Scientist: The target is the PDZ domain of human PDZ and LIM domain protein 7: MDSFKVVLEGPAPWGFRLQGGKDFNVPLSISRLTPGGKAAQAGVAVGDWVLSIDGENAGSLTHIEAQNKIRACGERLSLGLSRAQ

The starting minibinder is: SFKKIDEEFLEILKEEIKKELPDLTDEEIEELAARMLKIGIEMYKADAEQLSPNELTEENYKEWHMDYLEQAKRGGLFQKEAKKIR

Backbone model:
């Protein structure tokens, strides 16, 4: 598994859309990126799975729970991501 | 308008529910569609916080609703939420 971490400097907006979550029975992943936004500049790619948010496992979160954790991050957002080879 | 987009999407939801859960009554379809629309709007509000204001267009809102519908169908959300209205 190729996992890696990106750190985005605040404030929001971070420039990505999520899809999935426990409530949809599919993994959380990056579905879209704002061109030139913070996530895009940090190297986030469409299709990246979101494994953790601020160091906390995201694998059992509903979609809204994941967004709530992102909202709560304050001045820095840390994402643990996984990308297909 | 965003409100008109929601009204149009509500009708799309009713048609999809009828296809996915053909044994539901008209009243159950109405209730489930309204419930699904409410869930989607709450998710949109959370998702929108990660985007710049210039991305919050009516075109993107329509696309967002259709993405939500696709996820809901793929993940069995219609079936899951229908159990809550029985």
């Amino acid at each position: 598994m190729d996992s890696f971490k990106v750190v985005l400097e605040g404030p929001a907006p971070w420039g990505f859309r999520l899809q999935g979550g426990k409530d949809f029975n599919v993994p959380l992943s990056i579905s879209r990126l704002t061109p030139g936004g913070k996530a895009a500049q940090a190297g986030v790619a469409v299709g990246d799975w979101v494994l953790s948010i601020d160091g906390e496992n995201a694998g059992s979160l509903t979609h809204i729970e994941a967004q709530n954790k992102i909202r709560a991050c304050g001045e820095r957002l840390s994402l643990g991501l996984s990308r297909a080879q | 308008s965003f409100k008109k987009i929601d009204e149009e999407f509500l009708e799309i939801l009713k048609e999809e529910i009828k296809k996915e859960l053909p044994d539901l009554t008209d009243e159950e379809i109405e209730e489930l569609a309204a419930r699904m629309l409410k869930i989607g709007i709450e998710m949109y509000k959370a998702d929108a916080e990660q985007l710049s204001p210039n991305e919050l267009t009516e075109e993107n809102y329509k696309e967002w609703h259709m993405d939500y519908l696709e996820q809901a169908k793929r993940g069995g959300l219609f079936q899951k939420e229908a159990k809550k209205i029985r």

Colleague: Every structure and every effect on binding here is computed, not measured.

Scientist: What happens with E63W/Q71H/L77V in the binder?

Colleague: That mutant is expected to reduce affinity sharply. In helix 3, W63 touches target R32 but cannot keep glutamate's salt bridge, and binder D67 loses its bridges to target R17 and R32. H71 trades a hydrogen bond to the target's G20 backbone for one to Q19, while V77 still meets target F24. The lost charge pairs may matter, but no change is tested alone.

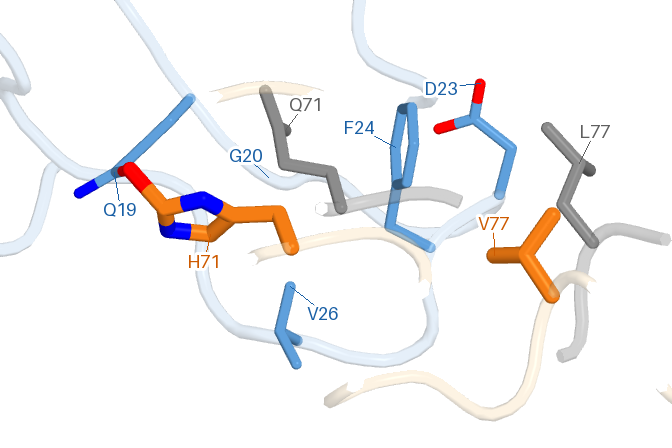
Q71H and L77V near target Q19, G20 and F24, with old side chains gray, new ones orange and target residues blue. Throughout, dashed lines are the polar contacts of just the one model drawn; the text goes by what most predictions agree on, which may be fewer bonds.

Scientist: And M43I/K62A/H65Q?

Colleague: It is predicted to stabilize the complex and becomes the working design. In helix 2, I43 lies against target F24, H63 and I64, as methionine did, and the two helix 3 positions have no lasting target contact. Stiffer isoleucine may suit that largely hydrophobic patch, though the contacts don't explain the gain.

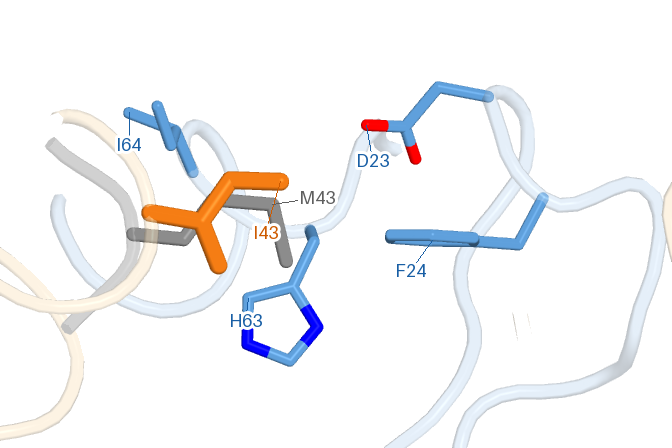
M43I beside target F24, H63 and I64.

Scientist: What about E49V alone?

Colleague: That is expected to hurt. Valine still touches target R71, but the salt bridge from helix 2 is gone. Since nothing else is changed, the charge pair probably contributes.

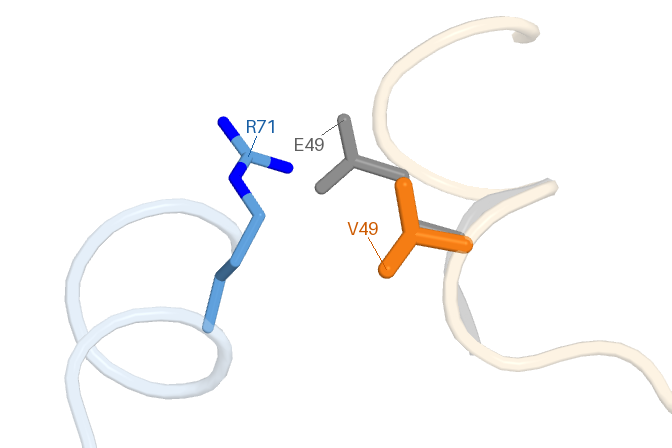
E49V beside target R71.

Scientist: How does N54A fare?

Colleague: It is expected to enhance affinity, so it joins the working design. Neither residue makes a steady target contact from this loop after helix 2. An effect on the loop's shape is possible, but that is a guess.

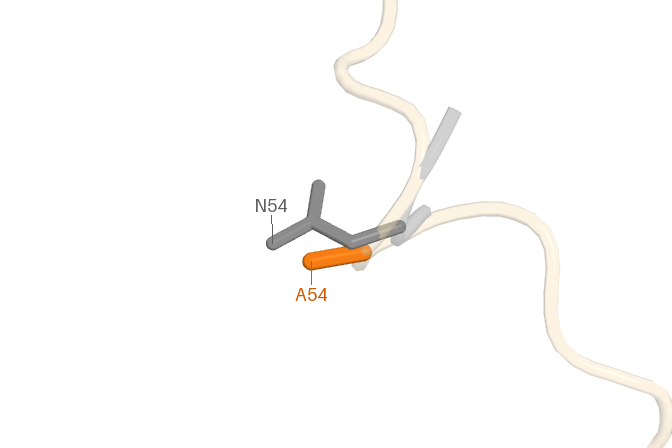
N54A, with no target residue close enough to draw.

Scientist: What does T25S/A34E/Y44V do?

Colleague: Predicted affinity stays about the same, and the changes are left out. None of these positions, in a loop and helix 2, engages the target. Elsewhere, binder D47 gains a salt bridge to target R17, while binder D67 loses one to target R32, so the shifts may cancel.

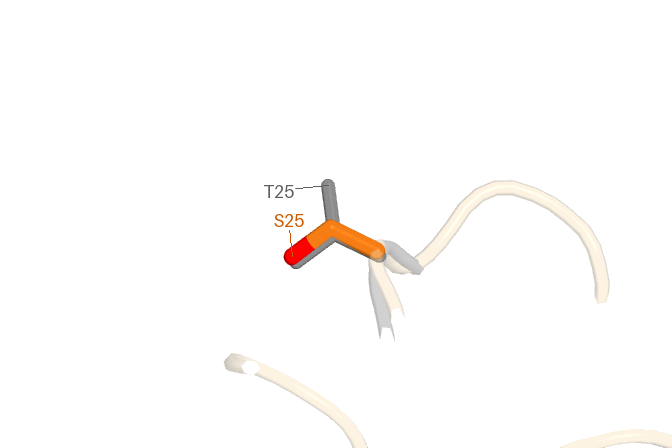
T25S, with the old binder laid onto the new pose and no target residue close enough to draw.

Scientist: And I85V?

Colleague: It is expected neither to help nor to hurt, so I85 stays. This position near the end of helix 4 has no lasting target contact with either side chain.

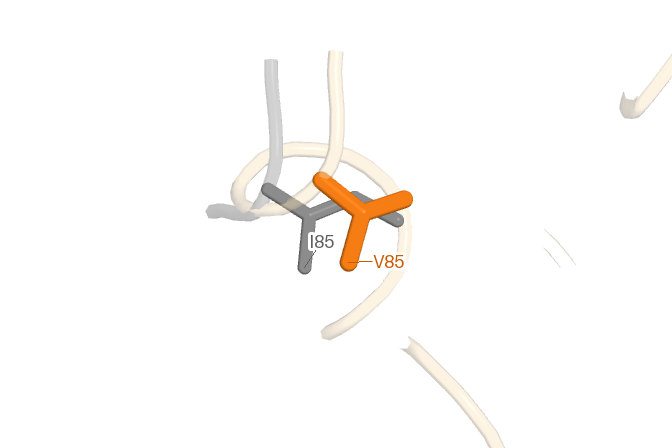
I85V, with no target residue close enough to draw.

Scientist: What comes of E49R/Q50F/G75T?

Colleague: A severe destabilization is predicted, and the binder can't be placed reliably, so its new contacts are unknown. Arginine would put a positive charge where E49 pairs with target R71. The backbones of Q50 and G75 bond to target G15 and N25 respectively, and bulkier side chains might disturb that.

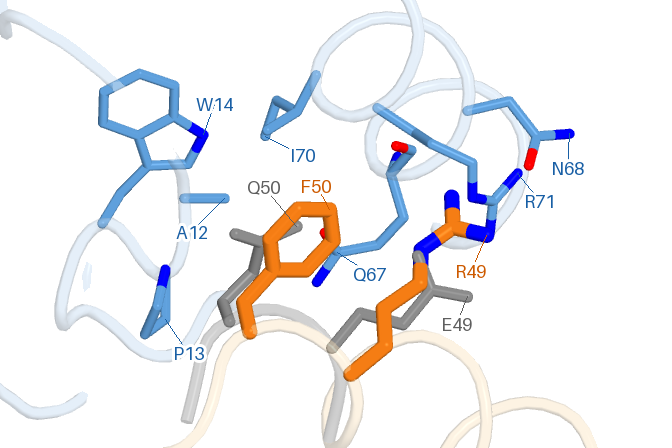
Q50F and E49R, laid onto the earlier design's pose near target W14, Q67 and R71.

Scientist: How about I43V/D47L/K80I?

Colleague: This is expected to hurt badly, with no trustworthy binding arrangement. Leucine cannot make D47's hydrogen bonds from helix 2 to target H63 and Q67, and valine offers less surface to the patch around target F24. K80 only grazes target D23 beforehand. I suspect the lost hydrogen bonds, without being able to separate the changes.

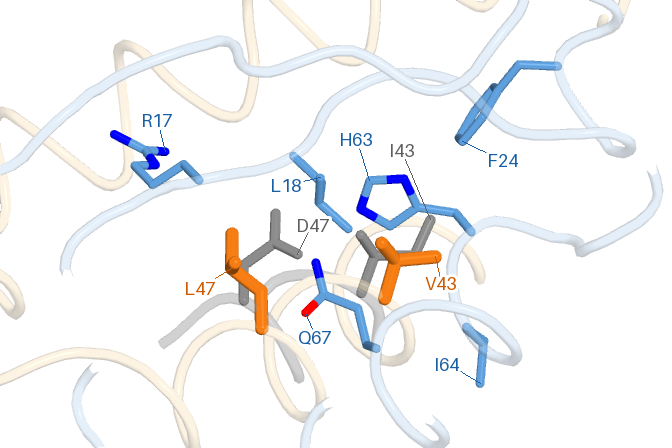
I43V and D47L near target F24, H63, I64 and Q67.

Scientist: What is the prediction for E42A/L51M/L77F?

Colleague: It is expected to reduce affinity. Position 42 still just brushes target I64, M51 keeps leucine's contact with target R17, and F77 in helix 4 reaches target D23 as well as F24. With no contact lost, the cause is unclear.

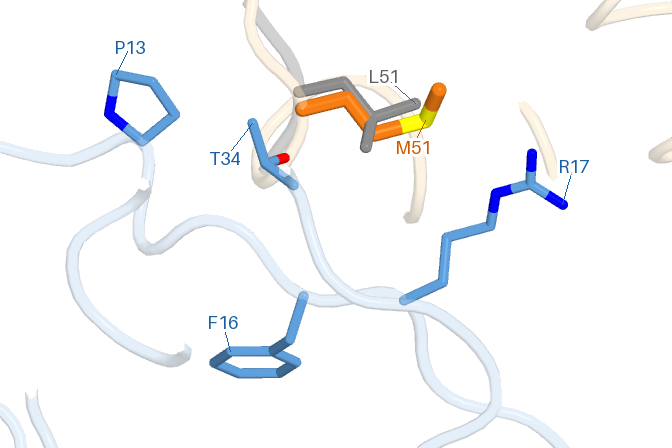
L51M near target P13, F16, R17 and T34.

Scientist: And E49D/Q50Y/Q71F?

Colleague: The complex is predicted to be strongly destabilized. D49 keeps the salt bridge to target R71, but Y50 rests against target W14 and Q67 without the backbone bond to G15. F71 adds contact with target V26 yet cannot bond to G20, and binder D67 loses its bridge to target R17. Aromatic surface seems a poor substitute for these polar links.

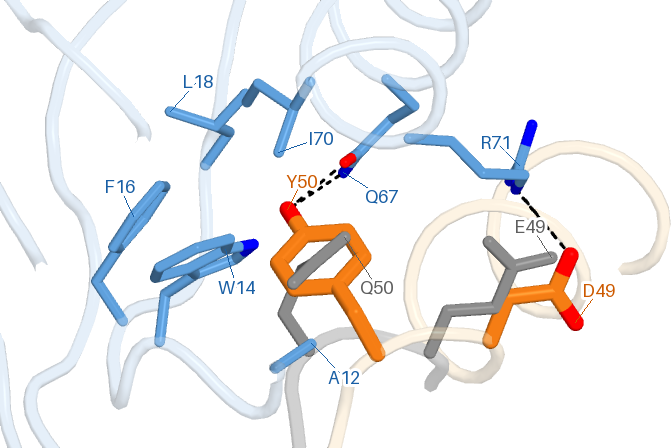
Q50Y and E49D near target W14, Q67 and R71.

Scientist: What about E42L/E63Q/Q71H?

Colleague: That should hurt greatly, by the predictions. L42 remains marginal at target I64, neutral Q63 loses the bridge to target R32, and H71 again bonds to target Q19 instead of G20. Each mutant replacing binder Q71 loses that bond and fares poorly, suggesting glutamine's reach matters, although each also loses a salt bridge.

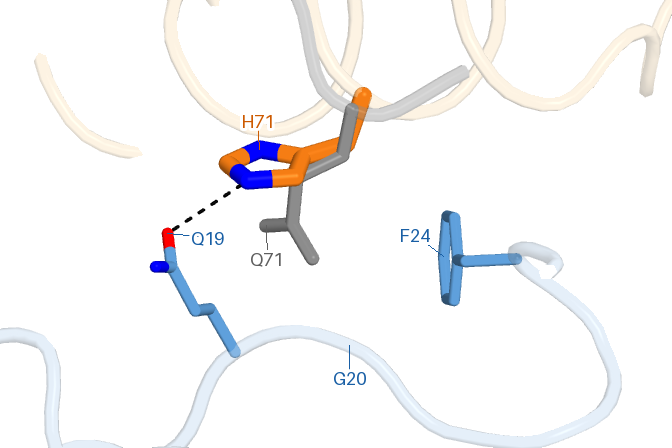
Q71H near target Q19, G20 and F24.

Scientist: Where does E49Q/L51V/E55P land?

Colleague: It is expected to reduce affinity substantially. Q49 has a hydrogen bond to target R71 in place of the salt bridge, and the shorter V51 still touches target R17. In the loop, P55 gives up glutamate's hydrogen bond to target T34. Proline also restricts the backbone, which could add to the cost.

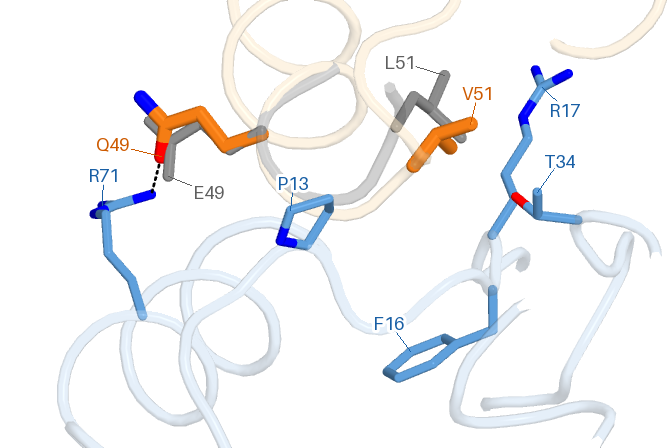
L51V and E49Q near target F16, R17, T34 and R71.

Scientist: And K45L by itself?

Colleague: It is predicted to destabilize the complex. Neither side chain holds a contact with the target, so the interface offers no explanation. Perhaps helix 2 prefers a charged residue there.

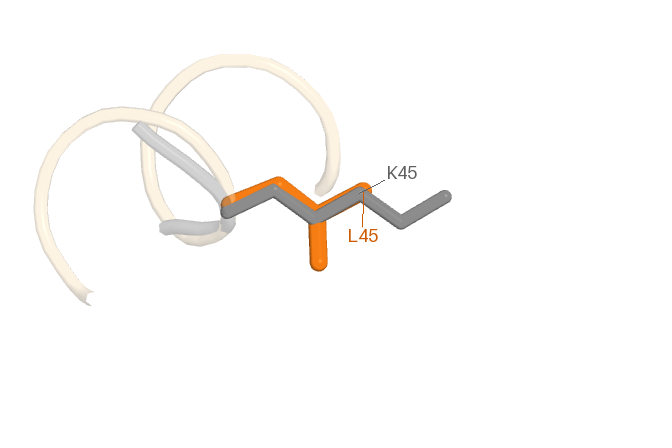
K45L, with no target residue close enough to draw.

Scientist: What happens with G40A/Y44V/S52D?

Colleague: This mutant is expected to help and becomes the working design. A40 and V44 make no steady target contact, and loop residue D52 only skims target P13 and T34. Binder D47 gains a salt bridge to target R17 and binder E42 settles against target I64, while binder E55 lets go of target T34. Both gains also appear in the earlier Y44V mutant, without a predicted benefit, so they can't be the whole explanation. Alanine may steady helix 2 better than glycine.

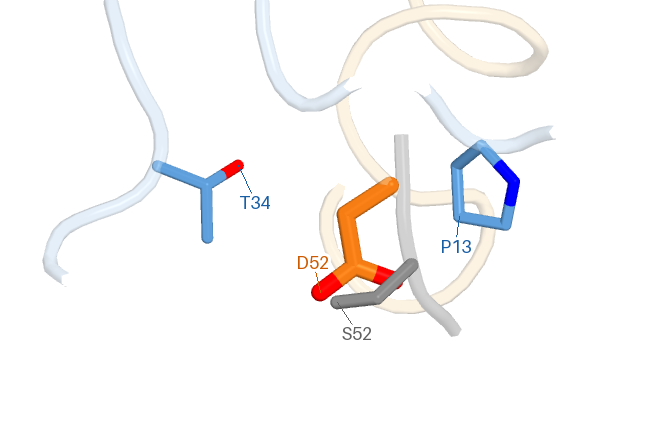
S52D near target P13 and T34.

Scientist: How does A46R/Y68F/L77F compare?

Colleague: It is expected to reduce affinity. From helix 2, R46 adds a hydrogen bond to target N68 but brings positive charge close to target R71. Binder E49 makes less contact with that arginine, and binder Q50 loses its side-chain contacts with target W14. F68 and F77 both keep touching target F24. Repulsion is plausible, though L77F also appears in another mutant predicted to be weaker.

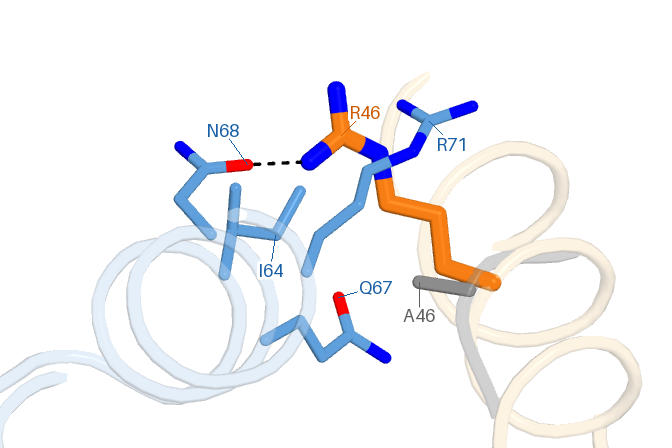
A46R near target Q67, N68 and R71.

Scientist: What about E42P/A46D/L51N?

Colleague: It is predicted to destabilize the complex greatly. In the working design, L51 nestles among target F16, R17, R32, L33 and T34, and pairs its backbone with F16. Polar N51 has only a backbone bond to target G15. P42 leaves target I64 and may distort helix 2, D46 gives up alanine's contact with target Q67, and binder E49 loses its salt bridge. Losing the leucine's hydrophobic fit is a likely contributor.

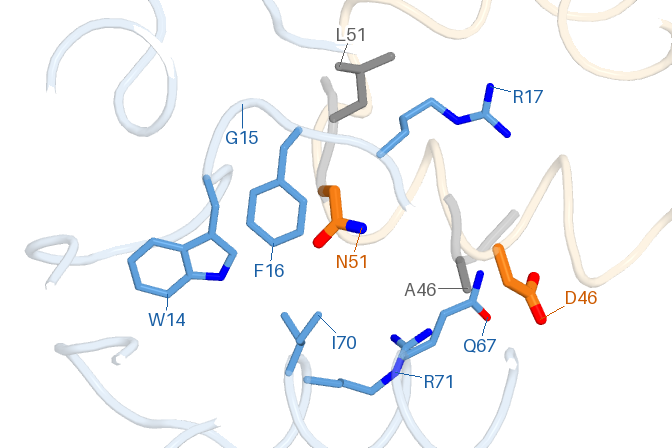
L51N and A46D near target G15, F16, R17, Q67 and R71.

Scientist: And D47E/E49Q/K80A?

Colleague: A large drop in affinity is expected. The longer E47 keeps its links to target R17 and H63 but loses the hydrogen bond to Q67. Q49 again forfeits the salt bridge to target R71, and A80 cannot make lysine's hydrogen bond to target N25. Binder Q50 also loses its backbone bond to target G15. Even with its charge preserved, position 47 may need aspartate's length.

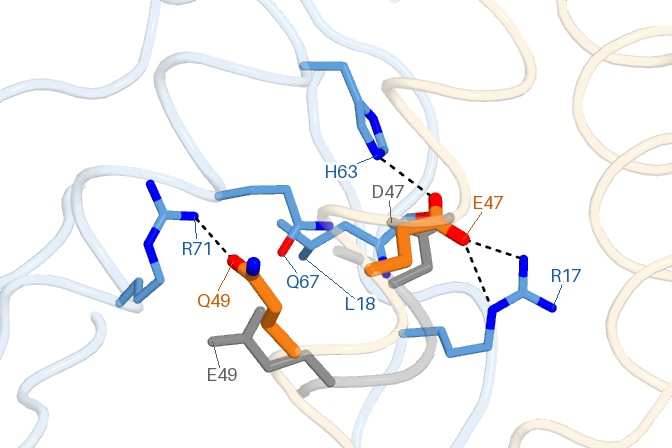
D47E and E49Q near target R17, H63, Q67 and R71.

Scientist: What does E42Y/I43M/P53F do?

Colleague: It is expected to hurt considerably. Y42 keeps the contact with target I64, and M43 touches that residue along with target F24 and H63. But F53 loses proline's contact with target P13, and binder L51 loses its backbone bond to target F16. Proline may hold this loop in register, though the restored methionine could contribute too.

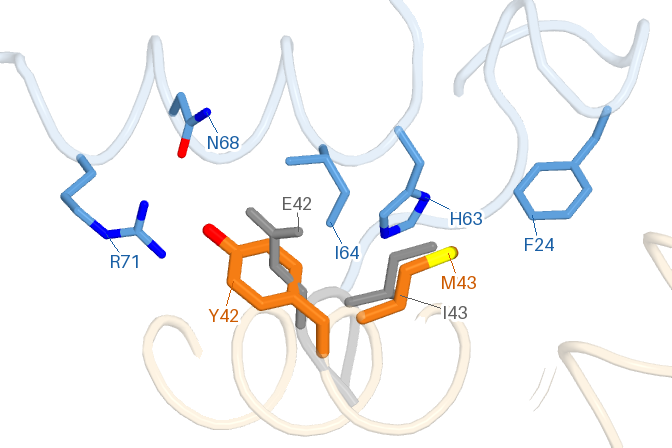
I43M and E42Y near target F24, H63 and I64.

Scientist: Which design comes out best overall?

Colleague: The one carrying G40A/M43I/Y44V/S52D/N54A/K62A/H65Q. It is predicted to bind far better than the start, with a confidently modelled interface. Its sequence is: SFKKIDEEFLEILKEEIKKELPDLTDEEIEELAARMLKIAIEIVKADAEQLDPAELTEENYAEWQMDYLEQAKRGGLFQKEAKKIR

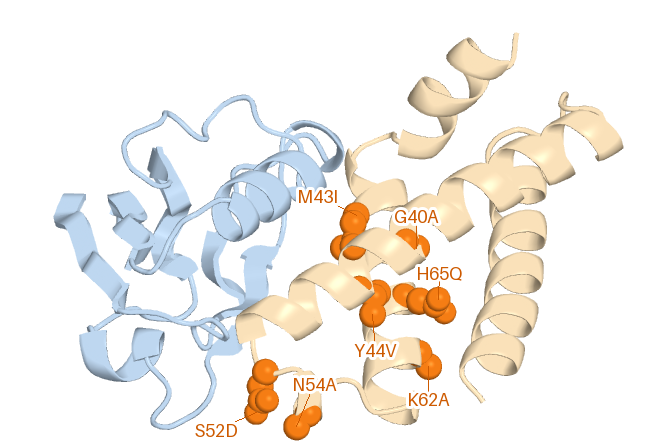
The whole final complex, with the target pale blue, the binder pale orange and side chains that differ from the start as orange spheres.

Scientist: So what does this target want from a binder?

Colleague: The predictions favor backbone pairing of binder Q50 and L51 with target W14 to F16, with a hydrophobic leucine at 51 and proline at 53 against target P13. They favor acidic side chains facing the target's arginines: binder E49 at R71, E55 at R32, and D47 and D67 at R17. The short D47 also bonds to target H63 and Q67, beside a small A46.

Around target F24, they favor nonpolar contact from binder I43, Y68 and L77. Binder Q71 supplies a hydrogen bond to the target's G20 backbone, and binder G75 and K80 bond to target N25.

They disfavor removing the charge at binder 49, adding positive charge near target R71, putting rings at binder 50 or 71, and making 47 nonpolar or 51 polar. Most of that rests on combined changes, so it is tentative. Positions without target contacts deserve care too: on their own, N54A is expected to help and K45L to hurt.